The target is a DUF86 domain-containing protein from Nitrobacteraceae.

Target sequence: MPPSLGDRLTHIATAIQNIRGALAGRVLGDLQSDPVLLAAVERFLERISETSRHIPQDLKASEPTINWRRLADFGNWLRHGYHATDAGLL

Starting minibinder: MPKKELKLISFLKFLGRLMDYLFNRRIKKIKGIEPDDDDFLTEEEFEEFKKRMKEFEEFLKKLED

Predicted structure:
């Protein structure tokens, strides 16, 4: 059975706890210079991106200022790595 | 509208800047171009990201009560 949005939010809460531990005492320069820290943040954002694909369309329509396509594509882009052909990137 | 979905949407509105930063950084890395000052988060934005994660985690923990 696929996870519900509520189950996915529980997984996000766990991921937030882990990311907050990794970011504790860190500054922006650390994110820019530490590939392990960057990978952890990117992994968290992949989870957010995947969760966003499961938000009901009526909720998405209620917040049109969010670029829902870009948010959903972010995780796919990270998983496929460095494709120059990703649409809308440029 | 359920409270948890609204909080998720509010968090996603905030995350857009961080995701734009990481997205642009990855694009320039793929193209072999050095990022310029316009492609970086500020320290203030990074601290706001950490604050928003704490607030969202606290909200989600309250729902588990």
């Amino acid at each position: 059975m696929p996870p519900s949005l509520g189950d996915r939010l529980t997984h996000i809460a766990t991921a937030i706890q882990n990311i907050r531990g990794a970011l504790a005492g860190r500054v922006l320069g650390d994110l820019q210079s530490d590939p392990v820290l960057l990978a952890a943040v990117e992994r968290f954002l992949e989870r957010i991106s995947e969760t966003s694909r499961h938000i009901p369309q009526d909720l998405k329509a209620s917040e049109p200022t969010i670029n829902w396509r870009r948010l959903a594509d972010f995780g796919n882009w990270l998983r496929h790595g460095y494709h120059a052909t990703d649409a809308g990137l440029l | 509208m359920p409270k948890k979905e609204l909080k998720l949407i509010s968090f996603l509105k905030f995350l857009g800047r961080l995701m734009d930063y990481l997205f642009n950084r990855r694009i320039k890395k793929i193209k072999g171009i050095e990022p310029d000052d316009d492609d970086f988060l500020t320290e203030e934005e990074f601290e706001e990201f950490k604050k928003r994660m704490k607030e969202f985690e606290e909200f989600l923990k309250k729902l588990e009560d």

Every structure and binding outcome here is a computed prediction, with no measured affinity behind it.

What happens when the binder takes three swaps, Phe11 to Met, Met19 to Ile and Leu22 to Met? Phe11 has no steady partner, Met19 touches target Leu45, Leu71 and Phe74, and Leu22 meets that same Phe74. The design ranks about level with the start, which remains the reference, the best design so far. Met11 reaches target Ile16, Ile19 gives up target Leu71, and Met22 shifts to target Val41, Glu42 and Leu45. These hydrophobic gains and losses may cancel.

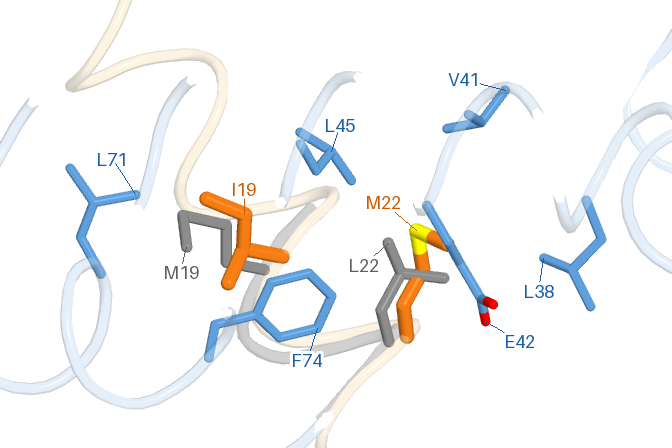
Leu22 to Met and Met19 to Ile near target Val41, Leu45 and Phe74, with old side chains gray, new ones orange and target residues blue. Here and below, any dashes link polar atoms that lie close in one sampled model; the text counts only contacts that most of the models share.

How do Phe14 to Tyr and Met53 to Ala fare? Phe14 makes no lasting contact, while Met53, in the binder's second helix, lies against target Ile19 and Arg20. This design is superior by the score and becomes the reference. Tyr14 also lacks a partner, and Ala53 keeps only Arg20, but binder Tyr21, Phe49 and Phe56 gain target Leu28, Ile19 and Ala13, respectively. A smaller residue at 53 may let the helix settle closer, though neither swap is tested alone.

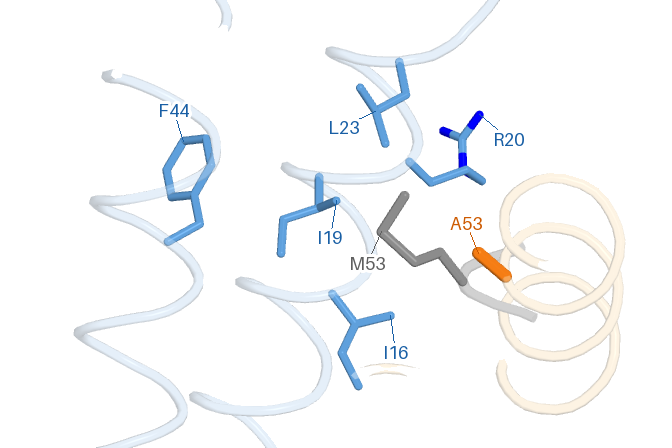
Met53 to Ala beside target Ile19, Arg20 and Leu23.

What about Arg26 to Phe with Leu63 to Glu? Binder Arg26 forms a salt bridge with target Glu42 and touches target Leu78; Leu63 has no regular partner. The calculation disfavors the pair. No reliable binding arrangement emerges, but Phe cannot pair with an acid, so the missing charge is a plausible cause.

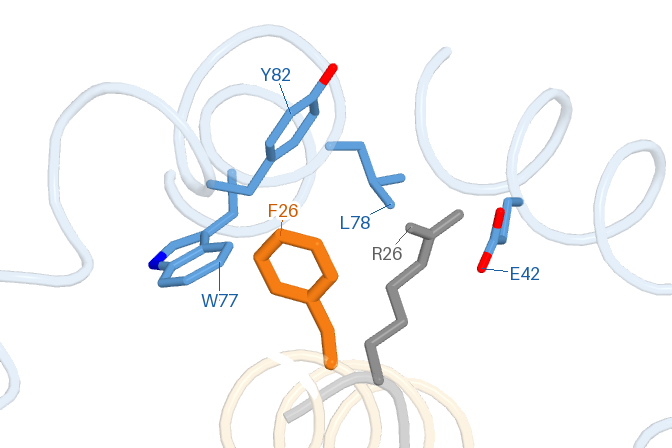
Arg26 to Phe near target Glu42, Trp77, Leu78 and Tyr82.

And if Arg26 to Phe comes with Ser10 to Arg? Ser10 only grazes target Glu63, while Arg26 holds its bridge to target Glu42. The design ranks far lower, again without a dependable placement. Suspicion falls on the recurring Phe26, although the steeper drop is unexplained.

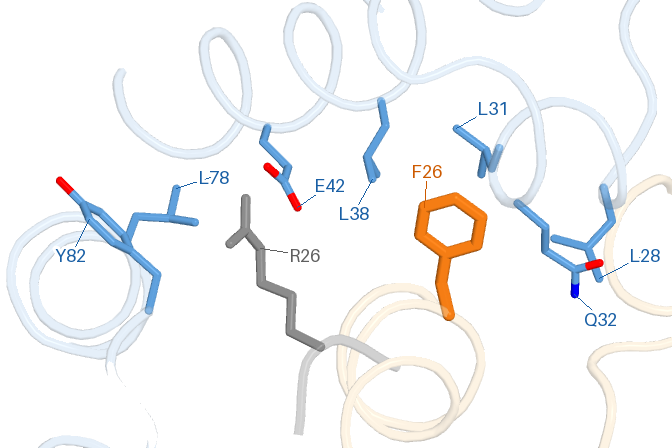
Arg26 to Phe, overlaid on the earlier design's pose, near target Glu42, Leu78 and Tyr82.

What comes of Ser10 to Gln and Glu43 to Lys? Ser10 brushes target Glu63, and Glu43 touches target Leu28 and hydrogen-bonds to its backbone. The score is essentially unchanged, so the reference stays. Gln10 finds no steady partner and Lys43 only skims Leu28, but binder Lys13 gains a salt bridge to Glu63, perhaps offsetting the lost hydrogen bond.

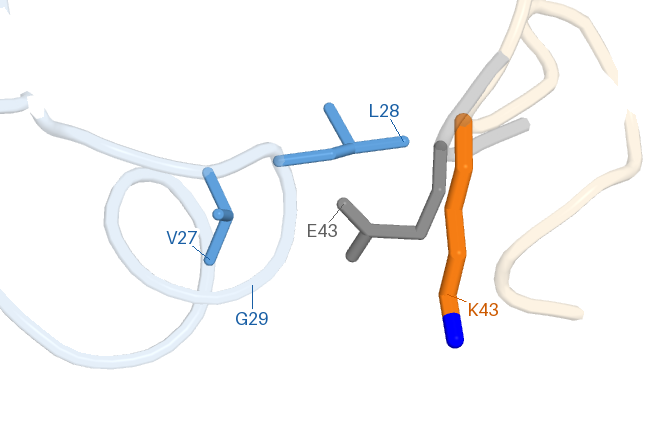
Glu43 to Lys beside target Val27, Leu28 and Gly29.

Where do Lys13 to Pro and Ala53 to Met lead? Lys13, in the binder's first helix, rests on target Ile66, and Ala53 on target Arg20. The result is inferior by the score, and its placement is uncertain. Proline lacks the backbone hydrogen that a helix needs, and Met restores bulk at 53; either could contribute.

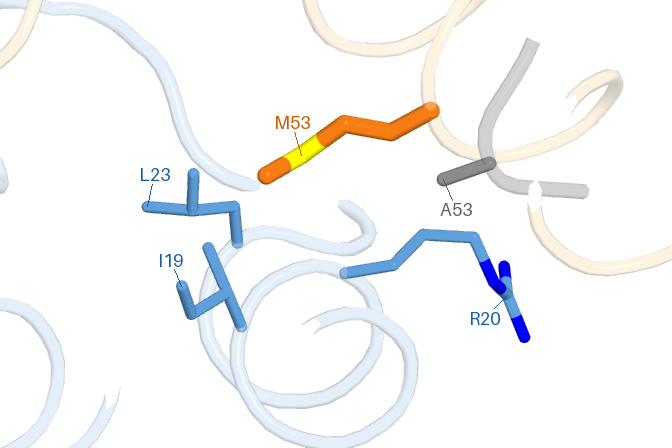
Ala53 to Met near target Ile19, Arg20 and Leu23.

What follows from Leu12 to Ser, Glu43 to Tyr and Leu60 to Arg? Leu12 sits against target Trp68, Glu43 bonds to the backbone of target Leu28, and Leu60 lightly meets target Ala13. The calculation strongly disfavors this design and cannot place it with confidence. Small, polar Ser would cover the tryptophan poorly, though the other swaps may share the blame.

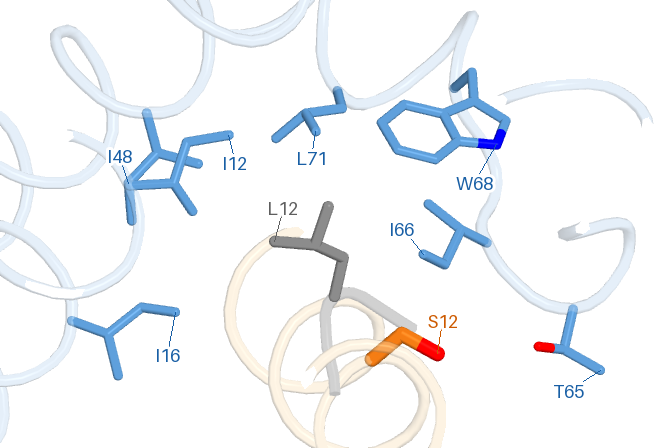
Leu12 to Ser among target Ile48, Trp68 and Leu71.

How does Arg26 to Phe do alongside Glu57 to Tyr? Arg26 pairs with target Glu42, while Glu57 pairs with target Arg20 and touches target Gln17. The design ranks lower. Phe26 now leans on target Trp77 and Tyr57 still meets Gln17 and Arg20, but both salt bridges are gone. Aromatic contact seems a poor substitute, and every design with Phe26 has fallen behind.

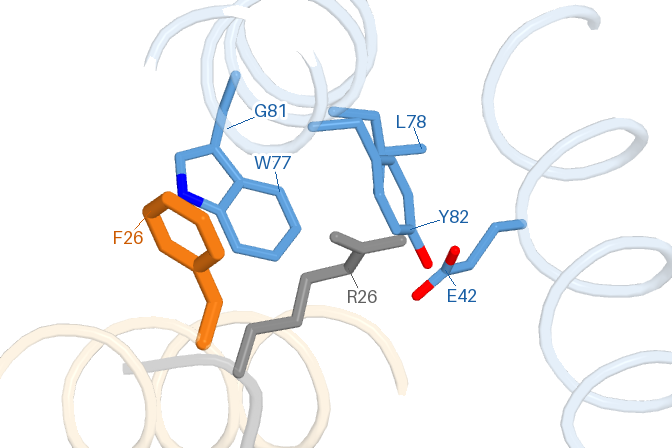
Arg26 to Phe near target Glu42, Trp77 and Leu78.

What do Leu8 to Ile, Ser10 to Arg and Ile30 to Ala bring? Leu8 contacts target Leu9, Ile12 and Ala13, while Ser10 and Ile30 just brush target Glu63 and Tyr82, respectively. The design is far superior by the score, and all three swaps pass into the reference. Ile8 keeps the same partners, Arg10 forms a salt bridge with Glu63, and Ala30 has no steady contact. Binder Ile9, Leu12 and Glu43 also gain target Leu9, Leu71 and Val27, respectively, though a few other contacts lapse. The bridge and the adjusted packing may both help, which suggests that Arg10's earlier showing owed much to Phe26.

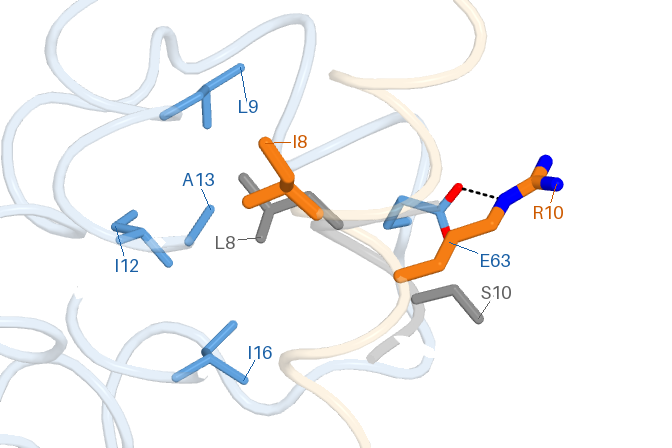
Leu8 to Ile and Ser10 to Arg with target Leu9, Ile12, Ala13 and Glu63.

What if Ile8 to Leu is combined with Asp20 to Gln? Ile8 lies on target Leu9, Ile12 and Ala13, and Asp20 forms a salt bridge with target Arg70. This ranks far lower. Leu8 retains those partners, but neutral Gln20 hardly reaches Arg70, and the contacts just gained by binder Ile9, Leu12 and Glu43 vanish. The lost bridge is a likely cost, and the shape at 8 may matter too.

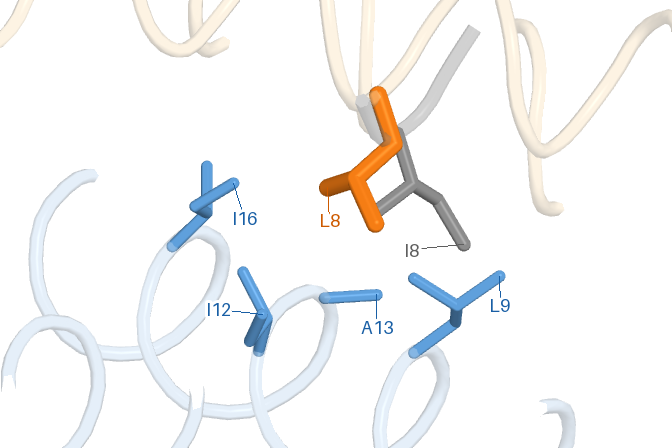
Ile8 to Leu against target Leu9, Ile12 and Ala13.

How do Tyr21 to Ile and Phe46 to Met compare? Tyr21 touches target Leu28 and hydrogen-bonds to target Gln32; Phe46 spans target Leu23, Val27, Leu28 and Leu31. The pair is heavily disfavored by the calculation. Ile21 has no steady partner, Met46 misses Val27, and binder Glu43 loses its hold on Val27 and Leu28. This patch appears to suit broad aromatic rings.

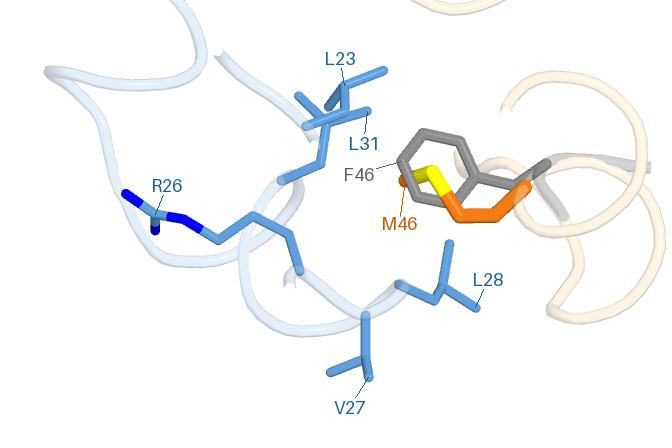
Phe46 to Met beside target Leu23, Val27, Leu28 and Leu31.

What about Pro35 to Val and Asp37 to Leu, in the loop between the binder's helices? Neither original residue steadily touches the target. The design ranks higher and is carried forward as the reference. Val35 remains without a partner and Leu37 merely grazes target Gln32, so the contacts do not explain the gain.

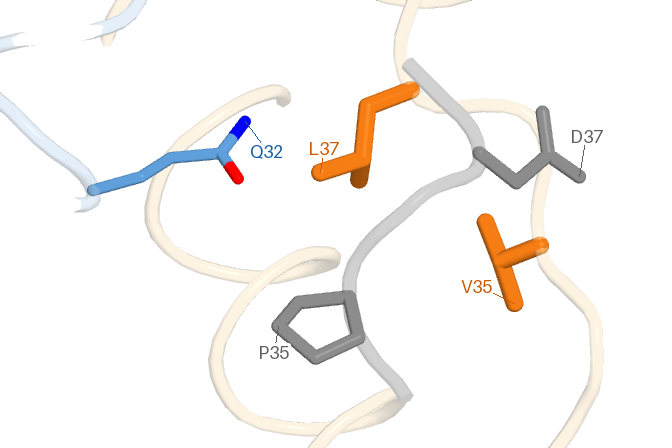
Asp37 to Leu and Pro35 to Val with target Gln32, the old binder overlaid on the new pose.

What results from Arg10 to His, Asp20 to Ala and Phe46 to Val? Arg10 and Asp20 bridge to target Glu63 and Arg70, respectively, and Phe46 covers the patch around target Leu28. The design is far inferior by the score, with no trustworthy binding geometry. Giving up both charges and a large ring probably removes too much support, though the costs cannot be separated.

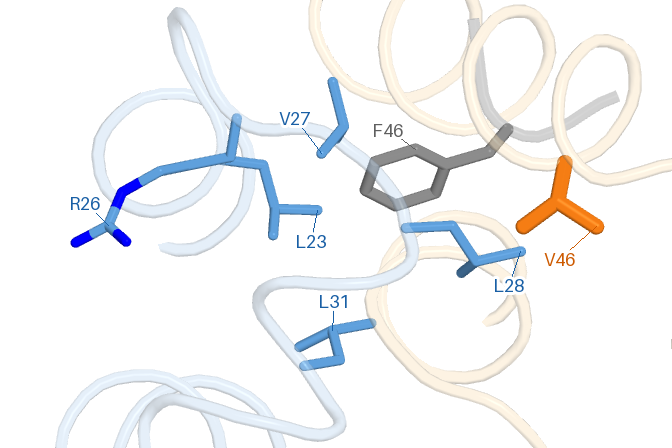
Phe46 to Val, overlaid on the earlier design's pose, near target Leu23, Val27, Leu28 and Leu31.

Where do Glu43 to Lys and Ala53 to Tyr leave the binder? Glu43 touches target Val27 and Leu28, bonding to the latter's backbone, and Ala53 meets target Arg20. It ranks much lower. Lys43 scarcely contacts Leu28. Tyr53 adds target Ile16 and Ile19, but binder Phe49 loses target Ile19 and Leu23, and binder Leu41 loses Leu28. Since Lys43 was tolerated in an earlier design, crowding by Tyr53 is the likelier cause.

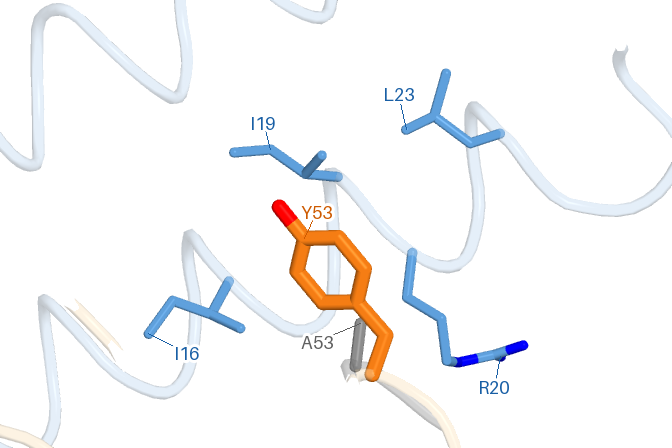
Ala53 to Tyr among target Ile16, Ile19, Arg20 and Leu23.

What is the effect of Lys13 to Pro with Phe56 to Asn? Lys13 now only skims target Ile66, while Phe56 covers target Ala13 and Ile16. The calculation disfavors this by a wide margin. Pro13 does touch Ile66, but Asn56 makes no lasting contact. Uncovering a hydrophobic surface and straining the first helix are both plausible penalties.

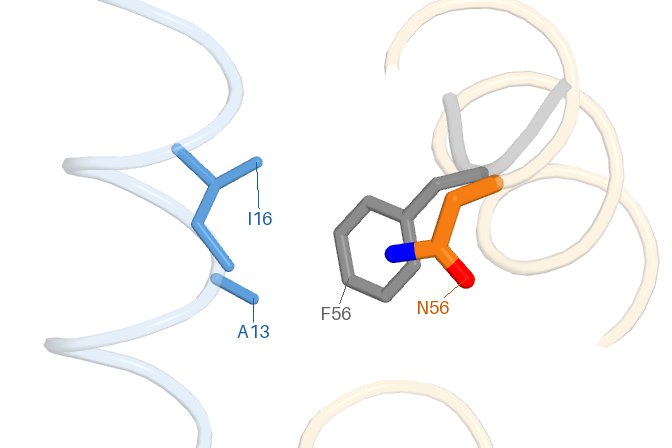
Phe56 to Asn near target Ala13 and Ile16.

How do Lys50 to His and Glu57 to Asp turn out? Lys50 rests on target Leu23 and hydrogen-bonds to the backbone of target Arg26; Glu57 pairs with target Arg20. The design is inferior by the score. His50 and Asp57 preserve these interactions, and Asp57 adds a hydrogen bond to target Gln17, so the contacts leave the drop unexplained. Both new residues are generally weaker helix formers, which might contribute.

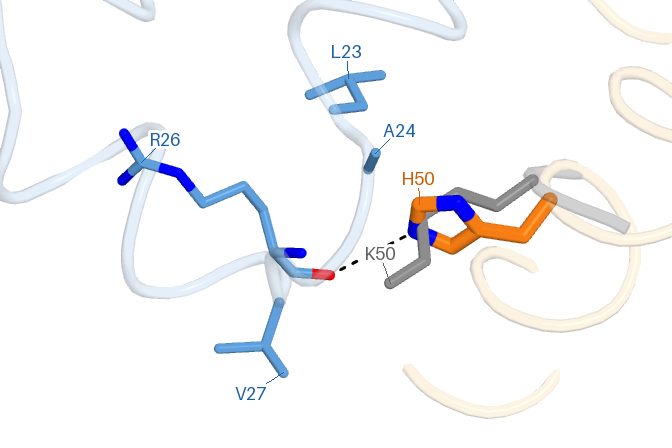
Lys50 to His beside target Leu23 and Arg26.

And Arg10 to Lys with Leu41 to Val? Arg10 bridges to target Glu63, and Leu41, in the binder's loop, touches target Leu28. The design ranks far lower. Val41 still meets Leu28, but Lys10 contacts Glu63 without a salt bridge, and binder Glu43 loses target Val27. Arginine's reach and broad charged tip may matter beyond charge alone, although Val41 could also be responsible.

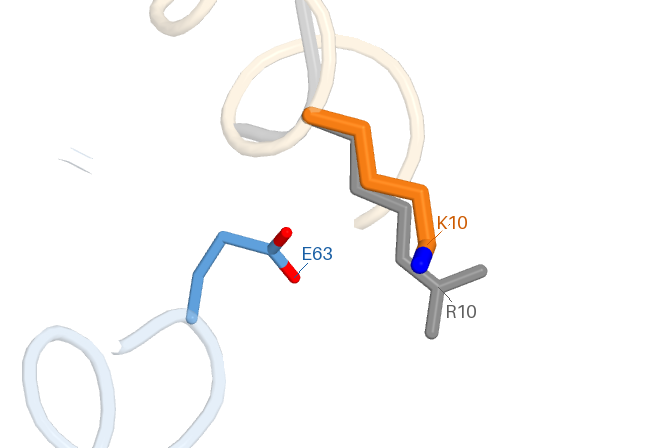
Arg10 to Lys opposite target Glu63.

What do Phe11 to Ile and Lys50 to Asp do? Phe11 now lies against target Ile16, and Lys50 engages target Leu23 and the backbone of target Arg26. They are strongly disfavored by the calculation. Ile11 keeps Ile16, while Asp50 abandons both old partners for a salt bridge with target Arg20. Contacts shift elsewhere too, with binder Phe46 losing target Leu31. The new bridge apparently does not repay the disturbed fit.

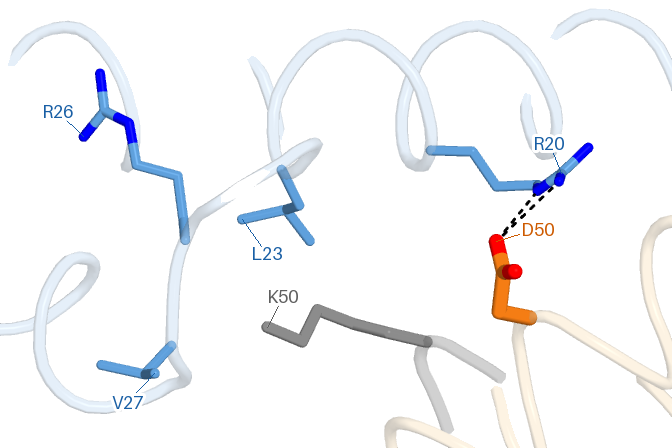
Lys50 to Asp near target Arg20, Leu23 and Arg26.

What happens with Leu12 to Arg and Leu60 to Arg? Leu12 nestles against target Trp68 and Leu71, and Leu60 touches target Gln17. The design is far inferior by the score and cannot be positioned reliably. A charge in the hydrophobic site at 12 is probably costly, but both designs that replace Leu12 also carry Arg60, so neither position is isolated.

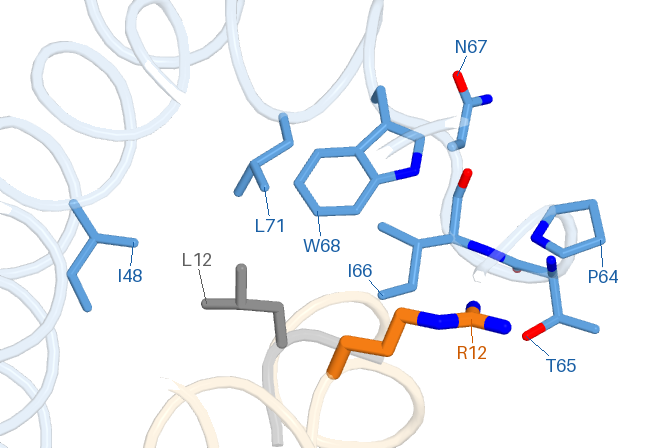
Leu12 to Arg, overlaid on the earlier design's pose, among target Ile48, Trp68 and Leu71.

The best design overall is the reference that took the loop swaps. It carries Ile8, Arg10, Tyr14, Ala30, Val35, Leu37 and Ala53, ranks far higher than the start, and has a confidently predicted interface.

Final sequence: MPKKELKIIRFLKYLGRLMDYLFNRRIKKAKGIEVDLDDFLTEEEFEEFKKRAKEFEEFLKKLED

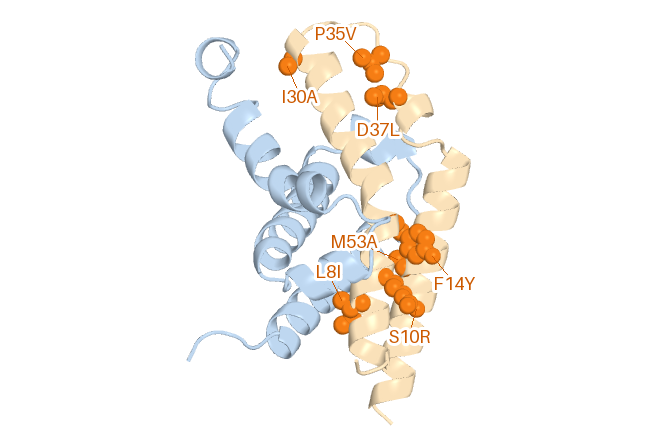
The final complex, with the target pale blue, the binder pale orange and side chains that differ from the start as orange spheres.

What, then, does this target want? The predictions favor a hydrophobic face on the binder's first helix: Ile8 and Ile9 by target Leu9, Leu12 on target Trp68 and Leu71, and Met19, Leu22 and Phe23 along target Leu45, Phe74 and Trp77. They favor aromatic rings at binder positions 21, 46 and 56, covering the target's Leu23 to Leu31 patch and its Ala13 and Ile16, with small Ala53 leaving room for binder Phe49. Around this core, binder Arg10, Asp20, Arg26 and Glu57 pair with target Glu63, Arg70, Glu42 and Arg20, respectively, and binder Lys50 reaches the target's backbone.

The predictions argue against neutralizing those charged partners, shrinking the rings, putting polar residues at 12 or proline at 13, and adding bulk at 53. Because the swaps always come in groups, each preference is an inference, and an added contact counts for little if the surrounding fit suffers.